Scientist: The target is a cyclophilin-like domain-containing protein from Brachybacterium.

Target sequence: MTSPRNGPQVLARRTLLALAVLGVAACGTRTPEGEHDDEEAGPMELTSGREIDDVVVELWKDGGEAALSGIVGVEFDDLLVFPEGTPAERVNEAAGGELLGGKYYQSSTQLFLFRAGGSAVLAAMISSDVFEHEIQNATFGPEVRIVAHGDQQLVTLES

Starting minibinder: MKLTKEEIKKKIREYFEKYPNAPLEEDYIFINRLYRKYLRQNGVIGDSKEFRKLKAEILEEVLQ

Modelled complex:
Amino acid sequence: MTSPRNGPQVLARRTLLALAVLGVAACGTRTPEGEHDDEEAGPMELTSGREIDDVVVELWKDGGEAALSGIVGVEFDDLLVFPEGTPAERVNEAAGGELLGGKYYQSSTQLFLFRAGGSAVLAAMISSDVFEHEIQNATFGPEVRIVAHGDQQLVTLES
Amino acid sequence: MKLTKEEIKKKIREYFEKYPNAPLEEDYIFINRLYRKYLRQNGVIGDSKEFRKLKAEILEEVLQ
Repeated sequence: MTSPRNGPQVLARRTLLALAVLGVAACGTRTPEGEHDDEEAGPMELTSGREIDDVVVELWKDGGEAALSGIVGVEFDDLLVFPEGTPAERVNEAAGGELLGGKYYQSSTQLFLFRAGGSAVLAAMISSDVFEHEIQNATFGPEVRIVAHGDQQLVTLES
Repeated sequence: MKLTKEEIKKKIREYFEKYPNAPLEEDYIFINRLYRKYLRQNGVIGDSKEFRKLKAEILEEVLQ
């Protein structure tokens, strides 16, 4: 059995993919915020996106639309969607602070980053696996909707 | 058309060869699309444990 070698970047990718499989990013979300509550008490930590996931799965089955503003309990003026493997620096810049502590967003989820005034107000880990891949690395406005044909066809986001 | 694990491995090997310098997030977009499609066609939705299990299985075989 030969082990085909690609360039160093391919080897690094395989190593990073293996680390993502080990769930290091999920462990890396444990309260990375500072202990100085006087400084920051905002939503600079990852949270479960279960409320969103539940709506997505129901729409994936039944069809219809739902505005994300009607699901999340925060006001926002845009939504950024980041895939697994996004550099943490890019996510943190978008969030307006240190949301991620490692080098990459290493989670088996998609990150829905809701922002107001260029700063994160909610960072939700979305585990539903039924979205069209085109939502990755996309930006949406405050009227963004989950849009589903139903009948277990892939779901998208539209604004 | 039903996606199989063998087709996933073939597509990932071809992707790595064709795009040796892709950034990591592009790798995940491509590869996870295949993993999620496979899981959906087998009735597995939003199961992070099964998703991680599949990723480990395929990665081990593609790297060997």

Every structure and binding effect here is computed, not measured.

Binder Leu24, in helix 2, rests against target Leu16, Gly85 and Tyr104. If I introduce Leu24Asn, does predicted binding go down?

Colleague: Yes, it drops sharply, and no reliable binding pose emerges. A polar amide probably suits this greasy patch poorly.

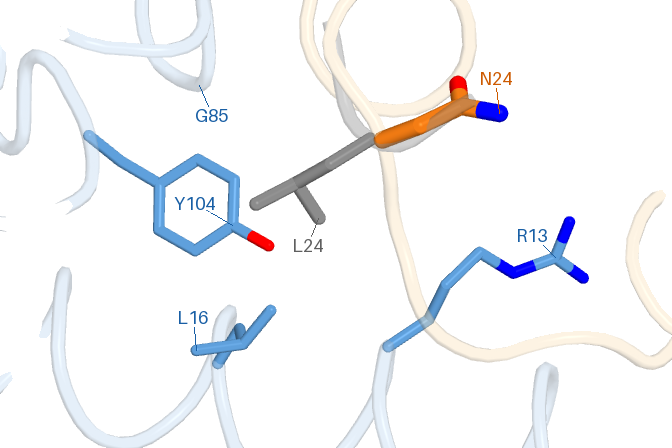
Leu24Asn overlaid on the earlier pose, with the old side chain gray, the new one orange, and target Arg13, Leu16, Gly85 and Tyr104 blue. Throughout, dashed lines are the polar contacts of just the one model drawn; the text follows the consensus of the predictions, so the two can differ.

Scientist: Binder Arg33 in helix 2 hydrogen-bonds to target His133, and loop residue Ile45 touches target Trp60 and Val130. Is Arg33Glu with Ile45Trp favourable or unfavourable?

Colleague: Unfavourable, by prediction, and the placement is uncertain. The reversed charge or the bulky indole could be responsible.

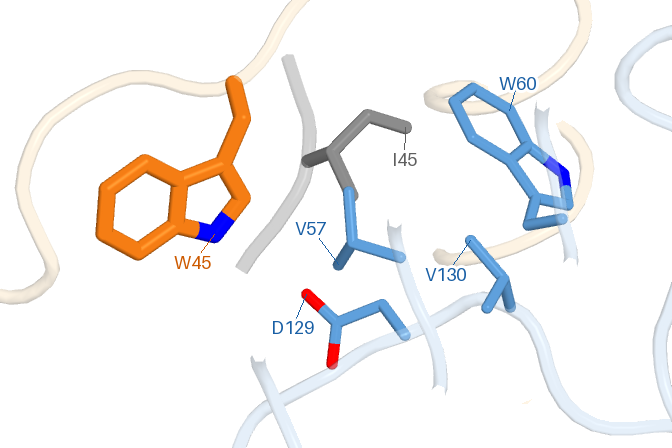
Ile45Trp overlaid on the earlier pose, near target Val57, Trp60, Asp129 and Val130.

Scientist: Back at the binder leucine facing target Leu16, Gly85 and Tyr104, does binding rise after Leu24Pro?

Colleague: No, predicted binding falls steeply, with no dependable pose. Proline likely loses leucine's reach and may distort the helix.

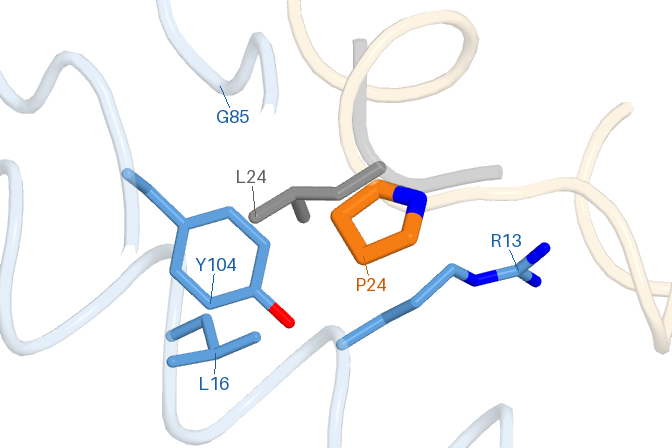
Leu24Pro overlaid on the earlier pose, near target Leu16, Gly85 and Tyr104.

Scientist: Binder Arg40, in helix 2, hydrogen-bonds to the target's Asp129 backbone and touches its Val130 and Leu154. Is the Arg40Lys candidate tighter or looser than the running best?

Colleague: Much looser in the prediction, and it cannot be placed confidently. Lysine keeps the charge, so arginine's length and flat, hydrogen-bonding guanidinium probably matter.

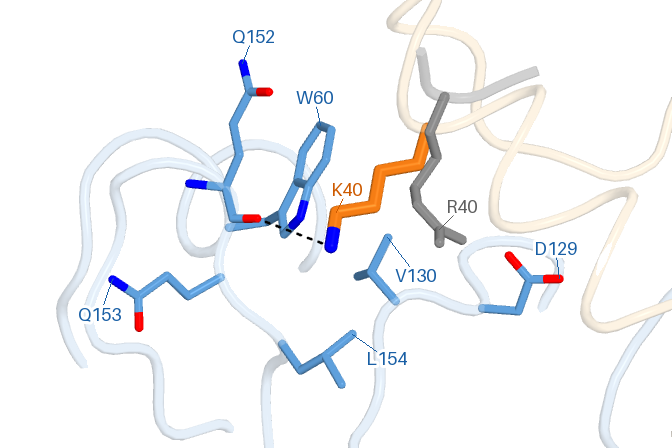
Arg40Lys with target Trp60, Asp129, Val130 and Leu154.

Scientist: Binder Asn32, also in helix 2, hydrogen-bonds to target Glu84. Tell me what Asn32Arg does to affinity.

Colleague: It greatly lowers predicted affinity and leaves the pose unresolved. Arginine complements glutamate in charge, but may be too long for a spot that fits a short amide.

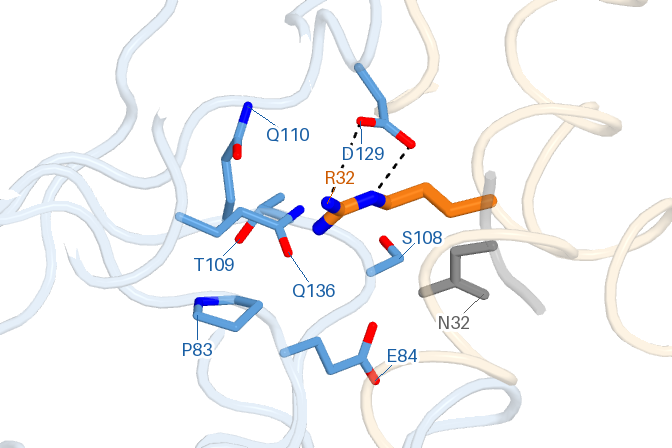
Asn32Arg with target Pro83, Glu84, Ser108 and Asp129.

Scientist: If I introduce Leu24Phe, replacing the leucine against target Leu16, Gly85 and Tyr104, does binding go down?

Colleague: Yes, modelled binding drops heavily, again without a trustworthy pose. Being hydrophobic seems insufficient here, and the ring may not fit.

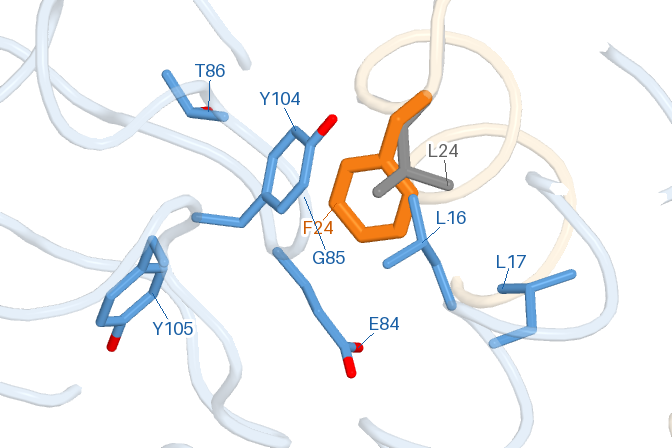
Leu24Phe overlaid on the earlier pose, near target Leu16, Leu17, Gly85 and Tyr104.

Scientist: Binder Tyr35, in helix 2, makes no consistent target contact. Is Tyr35Leu favourable or unfavourable?

Colleague: Strongly favourable in the prediction, so this candidate becomes the running best. Leu35 has no consistent target contact either, though binder Asp47 now touches target Ser127. Leucine may help the helix form or settle within the binder, but the contacts don't explain so large a gain.

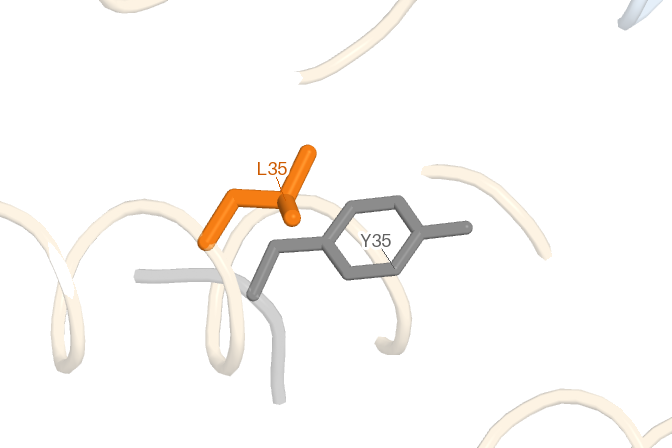
Tyr35Leu, with no target residue close enough to draw.

Scientist: Binder Phe16, in helix 1, lies against target Arg13, and binder Leu24 still meets target Leu16, Gly85 and Tyr104. Does binding rise after Phe16Leu with Leu24Ile?

Colleague: No, computed binding falls a long way. The new leucine touches target Leu17, and its backbone hydrogen-bonds to target Arg13. The isoleucine meets target Leu16, Leu17 and Tyr104 but misses Gly85. Despite some gains elsewhere, binder Glu25 loses target Pro83, and binder Asp47 loses target Ser127. The altered shapes may shift how the binder sits, though neither substitution can be blamed alone.

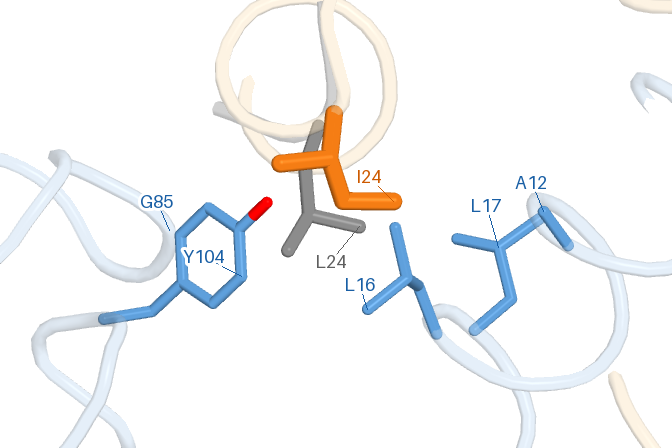
Leu24Ile with target Leu16, Leu17, Gly85 and Tyr104.

Scientist: Binder Arg36, in helix 2, forms a salt bridge with target Asp129, while binder Ile45 touches target Trp60. Is the candidate with Arg36Ala and Ile45Val tighter or looser?

Colleague: Tighter, as modelled, and both join Tyr35Leu in the running best. Ala36 still touches target Asp129, without the salt bridge, and Val45 meets target Val57 and Trp60. Binder Tyr28 gains target Ala20 and binder Leu63 gains target Arg14, while the contacts with target Ser127 disappear. Smaller side chains may allow closer seating, but their contributions can't be separated.

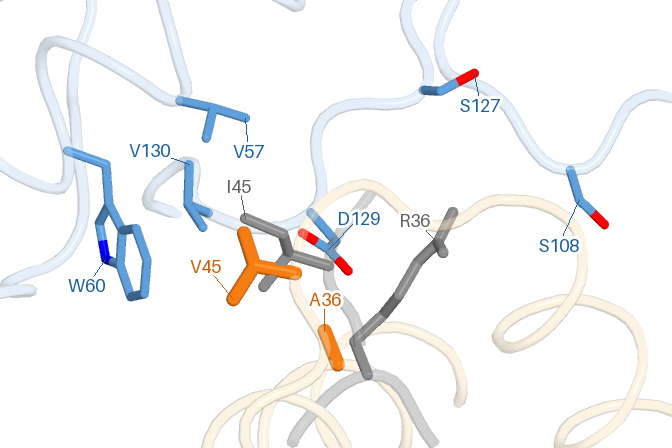
Arg36Ala and Ile45Val with target Val57, Trp60, Asp129 and Val130.

Scientist: Binder Lys55, in helix 3, touches the target's Val21, forms a salt bridge with its Glu84 and hydrogen-bonds to its Ser108. What does Lys55Phe do to affinity?

Colleague: It lowers expected affinity severely, with no convincing pose. Phenylalanine can make neither polar interaction, which is the likely cost.

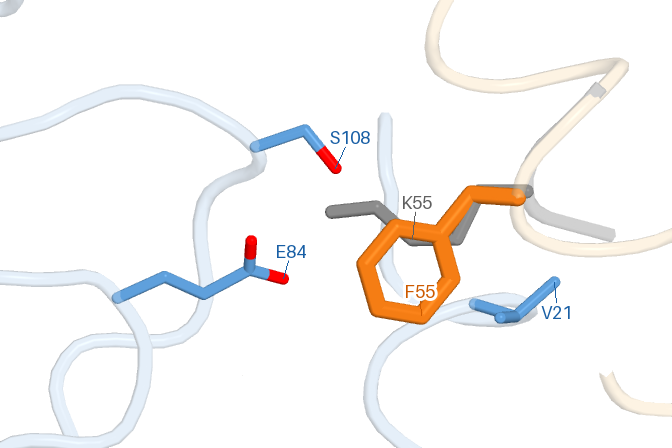
Lys55Phe overlaid on the earlier pose, near target Val21, Glu84 and Ser108.

Scientist: Binder Phe16 now rests on target Arg13 and Leu17, and Phe51 in helix 3 grazes target Ser108 and Asp129. If I introduce Phe16Ile and Phe51Ile, does binding go down?

Colleague: Yes, predicted binding drops sharply and the arrangement becomes uncertain. Trading rings for beta-branched side chains could disturb either the interface or the binder's own helices.

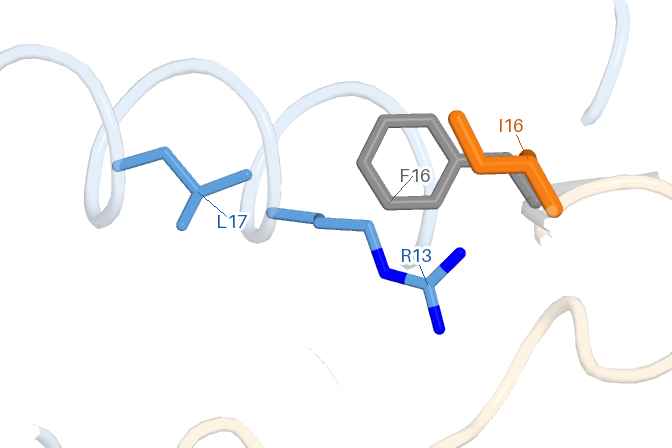
Phe16Ile overlaid on the earlier pose, near target Arg13 and Leu17.

Scientist: Binder Val45 meets target Val57 and Trp60, while Glu50 in helix 3 has no lasting target contact. Is Val45Leu with Glu50Ala favourable or unfavourable?

Colleague: Very unfavourable, by prediction. Leu45 touches target Trp60 and Val130, and binder Arg40 loses its hydrogen bond to the target's Asp129 backbone. The longer leucine may nudge this region out of position, though losing the glutamate could also matter.

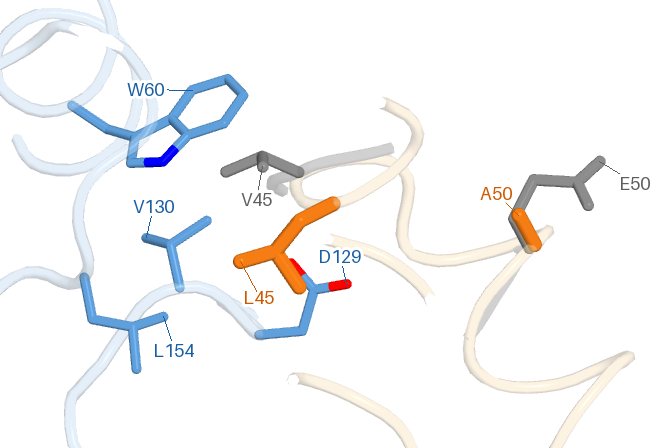
Val45Leu and Glu50Ala, with the old binder overlaid on the new pose, near target Trp60, Asp129, Val130 and Leu154.

Scientist: Take binder Phe16, against target Arg13 and Leu17, and binder Lys55, against target Val21, Glu84 and Ser108. Does binding rise after Phe16Tyr with Lys55Thr?

Colleague: No, it is predicted to fall steeply, and no clear pose appears. Short, neutral threonine cannot keep the salt bridge, a plausible cause, but tyrosine's added hydroxyl may contribute.

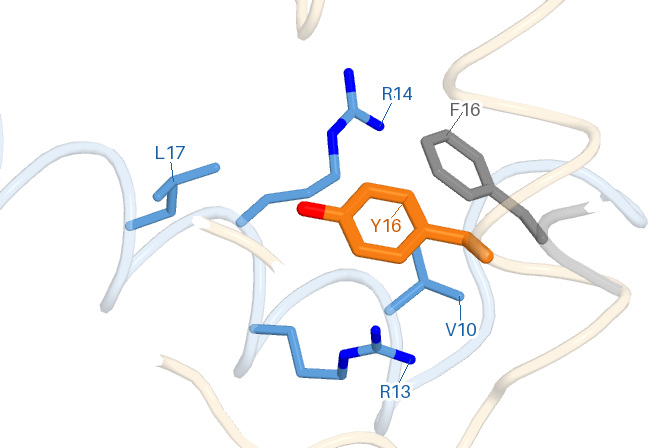
Phe16Tyr with target Val10, Arg13, Arg14 and Leu17.

Scientist: Binder Arg33 leans on and hydrogen-bonds to target His133, and Leu59 in helix 3 touches target Val21. Is the candidate with Arg33Glu and Leu59Tyr tighter or looser than the running best?

Colleague: Far looser, as computed. Yet Glu33 keeps both interactions with target His133, Tyr59 reaches target Leu17 and Val21, and binder Tyr28 gains a hydrogen bond to the target's Leu16 backbone. These contacts don't explain the loss. Both candidates carrying Arg33Glu fare worse, but neither isolates it.

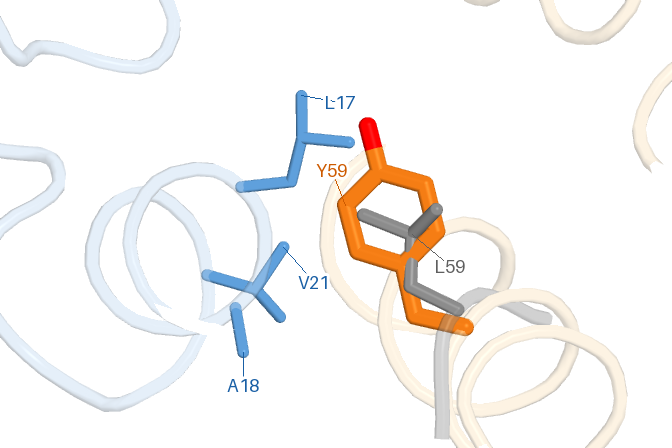
Leu59Tyr with target Leu17, Ala18 and Val21.

Scientist: Binder Ala22, in a loop, only brushes target Arg13. Tell me what Ala22Asp does to affinity.

Colleague: It leaves predicted affinity about unchanged, so it isn't kept. The aspartate also just brushes target Arg13, probably too loosely for its charge to help. Nearby binder residues lose contact with target Leu17, while contacts appear with target Leu16 and Thr86, perhaps an even trade.

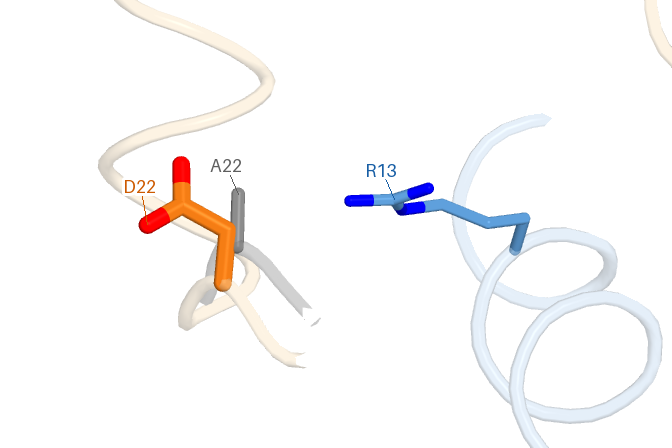
Ala22Asp with target Arg13.

Scientist: Binder Pro20, in that loop, skims target Arg13, and Arg52 in helix 3 contacts target Val24 and Ser108. If I introduce Pro20Asp and Arg52Tyr, does binding go down?

Colleague: Yes, modelled binding drops greatly, without a reliable pose. The loop may need proline's stiffness, or a rigid ring may fit poorly where flexible arginine lies.

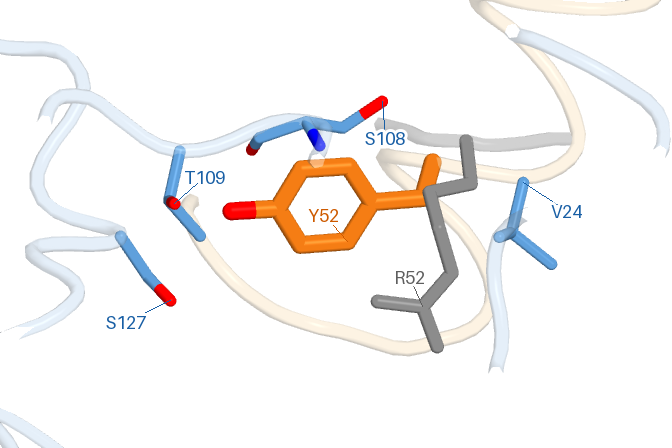
Arg52Tyr overlaid on the earlier pose, near target Val24, Ser108, Thr109 and Ser127.

Scientist: Binder Asp27, in helix 2, forms a salt bridge with target Arg13, and binder Leu59 touches target Val21. Is Asp27Gln with Leu59Val favourable or unfavourable?

Colleague: Highly unfavourable in the prediction, with the placement in doubt. Glutamine removes the charge pairing, while valine shortens the hydrophobic reach and suits helices less. Either could account for it.

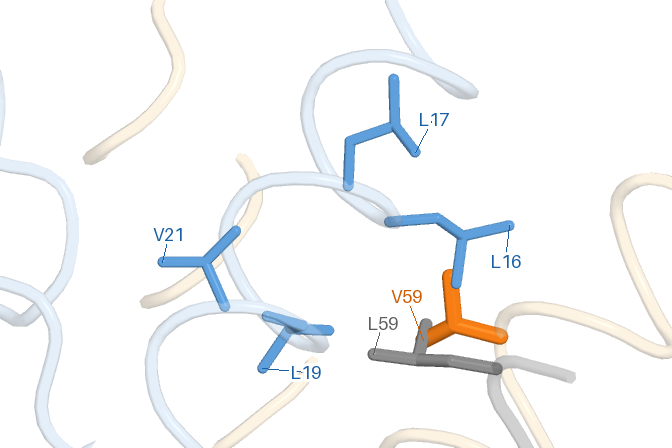
Leu59Val with target Leu16, Leu17, Leu19 and Val21.

Scientist: Binder Glu25, in helix 2, lies along the target's Pro83 and Gly85 and forms a salt bridge with its Arg90. Does binding rise after Glu25Asp?

Colleague: No, expected binding falls sharply, and no firm pose emerges. The charge is the same, so a side chain one carbon shorter probably struggles to reach target Arg90.

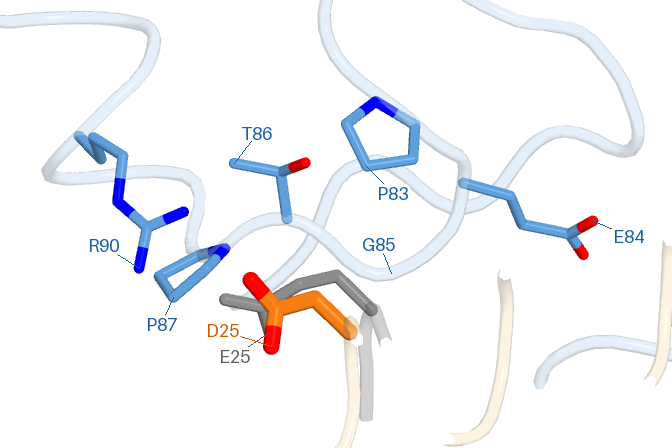
Glu25Asp overlaid on the earlier pose, near target Pro83, Gly85 and Arg90.

Scientist: Binder Asn21, in the loop before helix 2, hydrogen-bonds to target Gln9. Is the Asn21Asp candidate tighter or looser?

Colleague: Tighter, by prediction, and it becomes the running best. Asp21 loses that hydrogen bond and only grazes target Gln9, Val10 and Arg13, while binder Val45 gains target Val130. A negative charge near target Arg13 may help, although no salt bridge appears and aspartate at binder position 22 brings no gain.

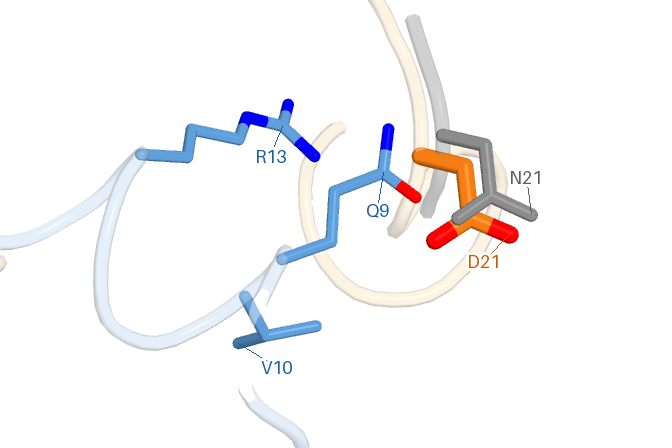
Asn21Asp with target Gln9, Val10 and Arg13.

Scientist: Which candidate is best overall?

Colleague: That one, carrying Asn21Asp, Tyr35Leu, Arg36Ala and Ile45Val. It is predicted to bind far better than the start, with a confidently modelled interface.

Its sequence is: MKLTKEEIKKKIREYFEKYPDAPLEEDYIFINRLLAKYLRQNGVVGDSKEFRKLKAEILEEVLQ

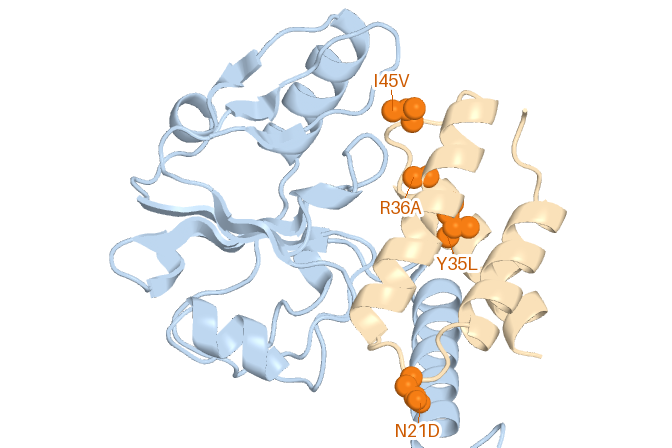
The whole final complex, with the target pale blue, the binder pale orange and the side chains that differ from the start as orange spheres.

Scientist: So what does this target want from a binder?

Colleague: The predictions favour an interface built around helix 2. They prefer leucine at binder position 24, against target Leu16, Leu17, Gly85 and Tyr104, with binder Tyr28 and Ile29 extending the packing. Polar side chains seem to need the right reach: binder Glu25 for target Arg90, Asn32 for target Glu84, and Arg40 for the target's Asp129 backbone.

Around these, they favour positively charged binder Lys55 beside target Glu84 and Ser108. Evidence from paired substitutions is less certain, but supports keeping the binder's aromatic Phe16 and acidic Asp27 at target Arg13, Arg33 at target His133, and Leu59 at target Val21. Small Ala36 together with compact Val45 is favoured near target Asp129 and Trp60, as are an acidic Asp21 at the binder's edge and Leu35 away from direct contact.

They argue against asparagine, proline or phenylalanine at binder position 24, arginine at 32 and phenylalanine at 55. They also warn against assuming that matching charge is enough, since both Glu25Asp and Arg40Lys preserve it and lose much predicted binding.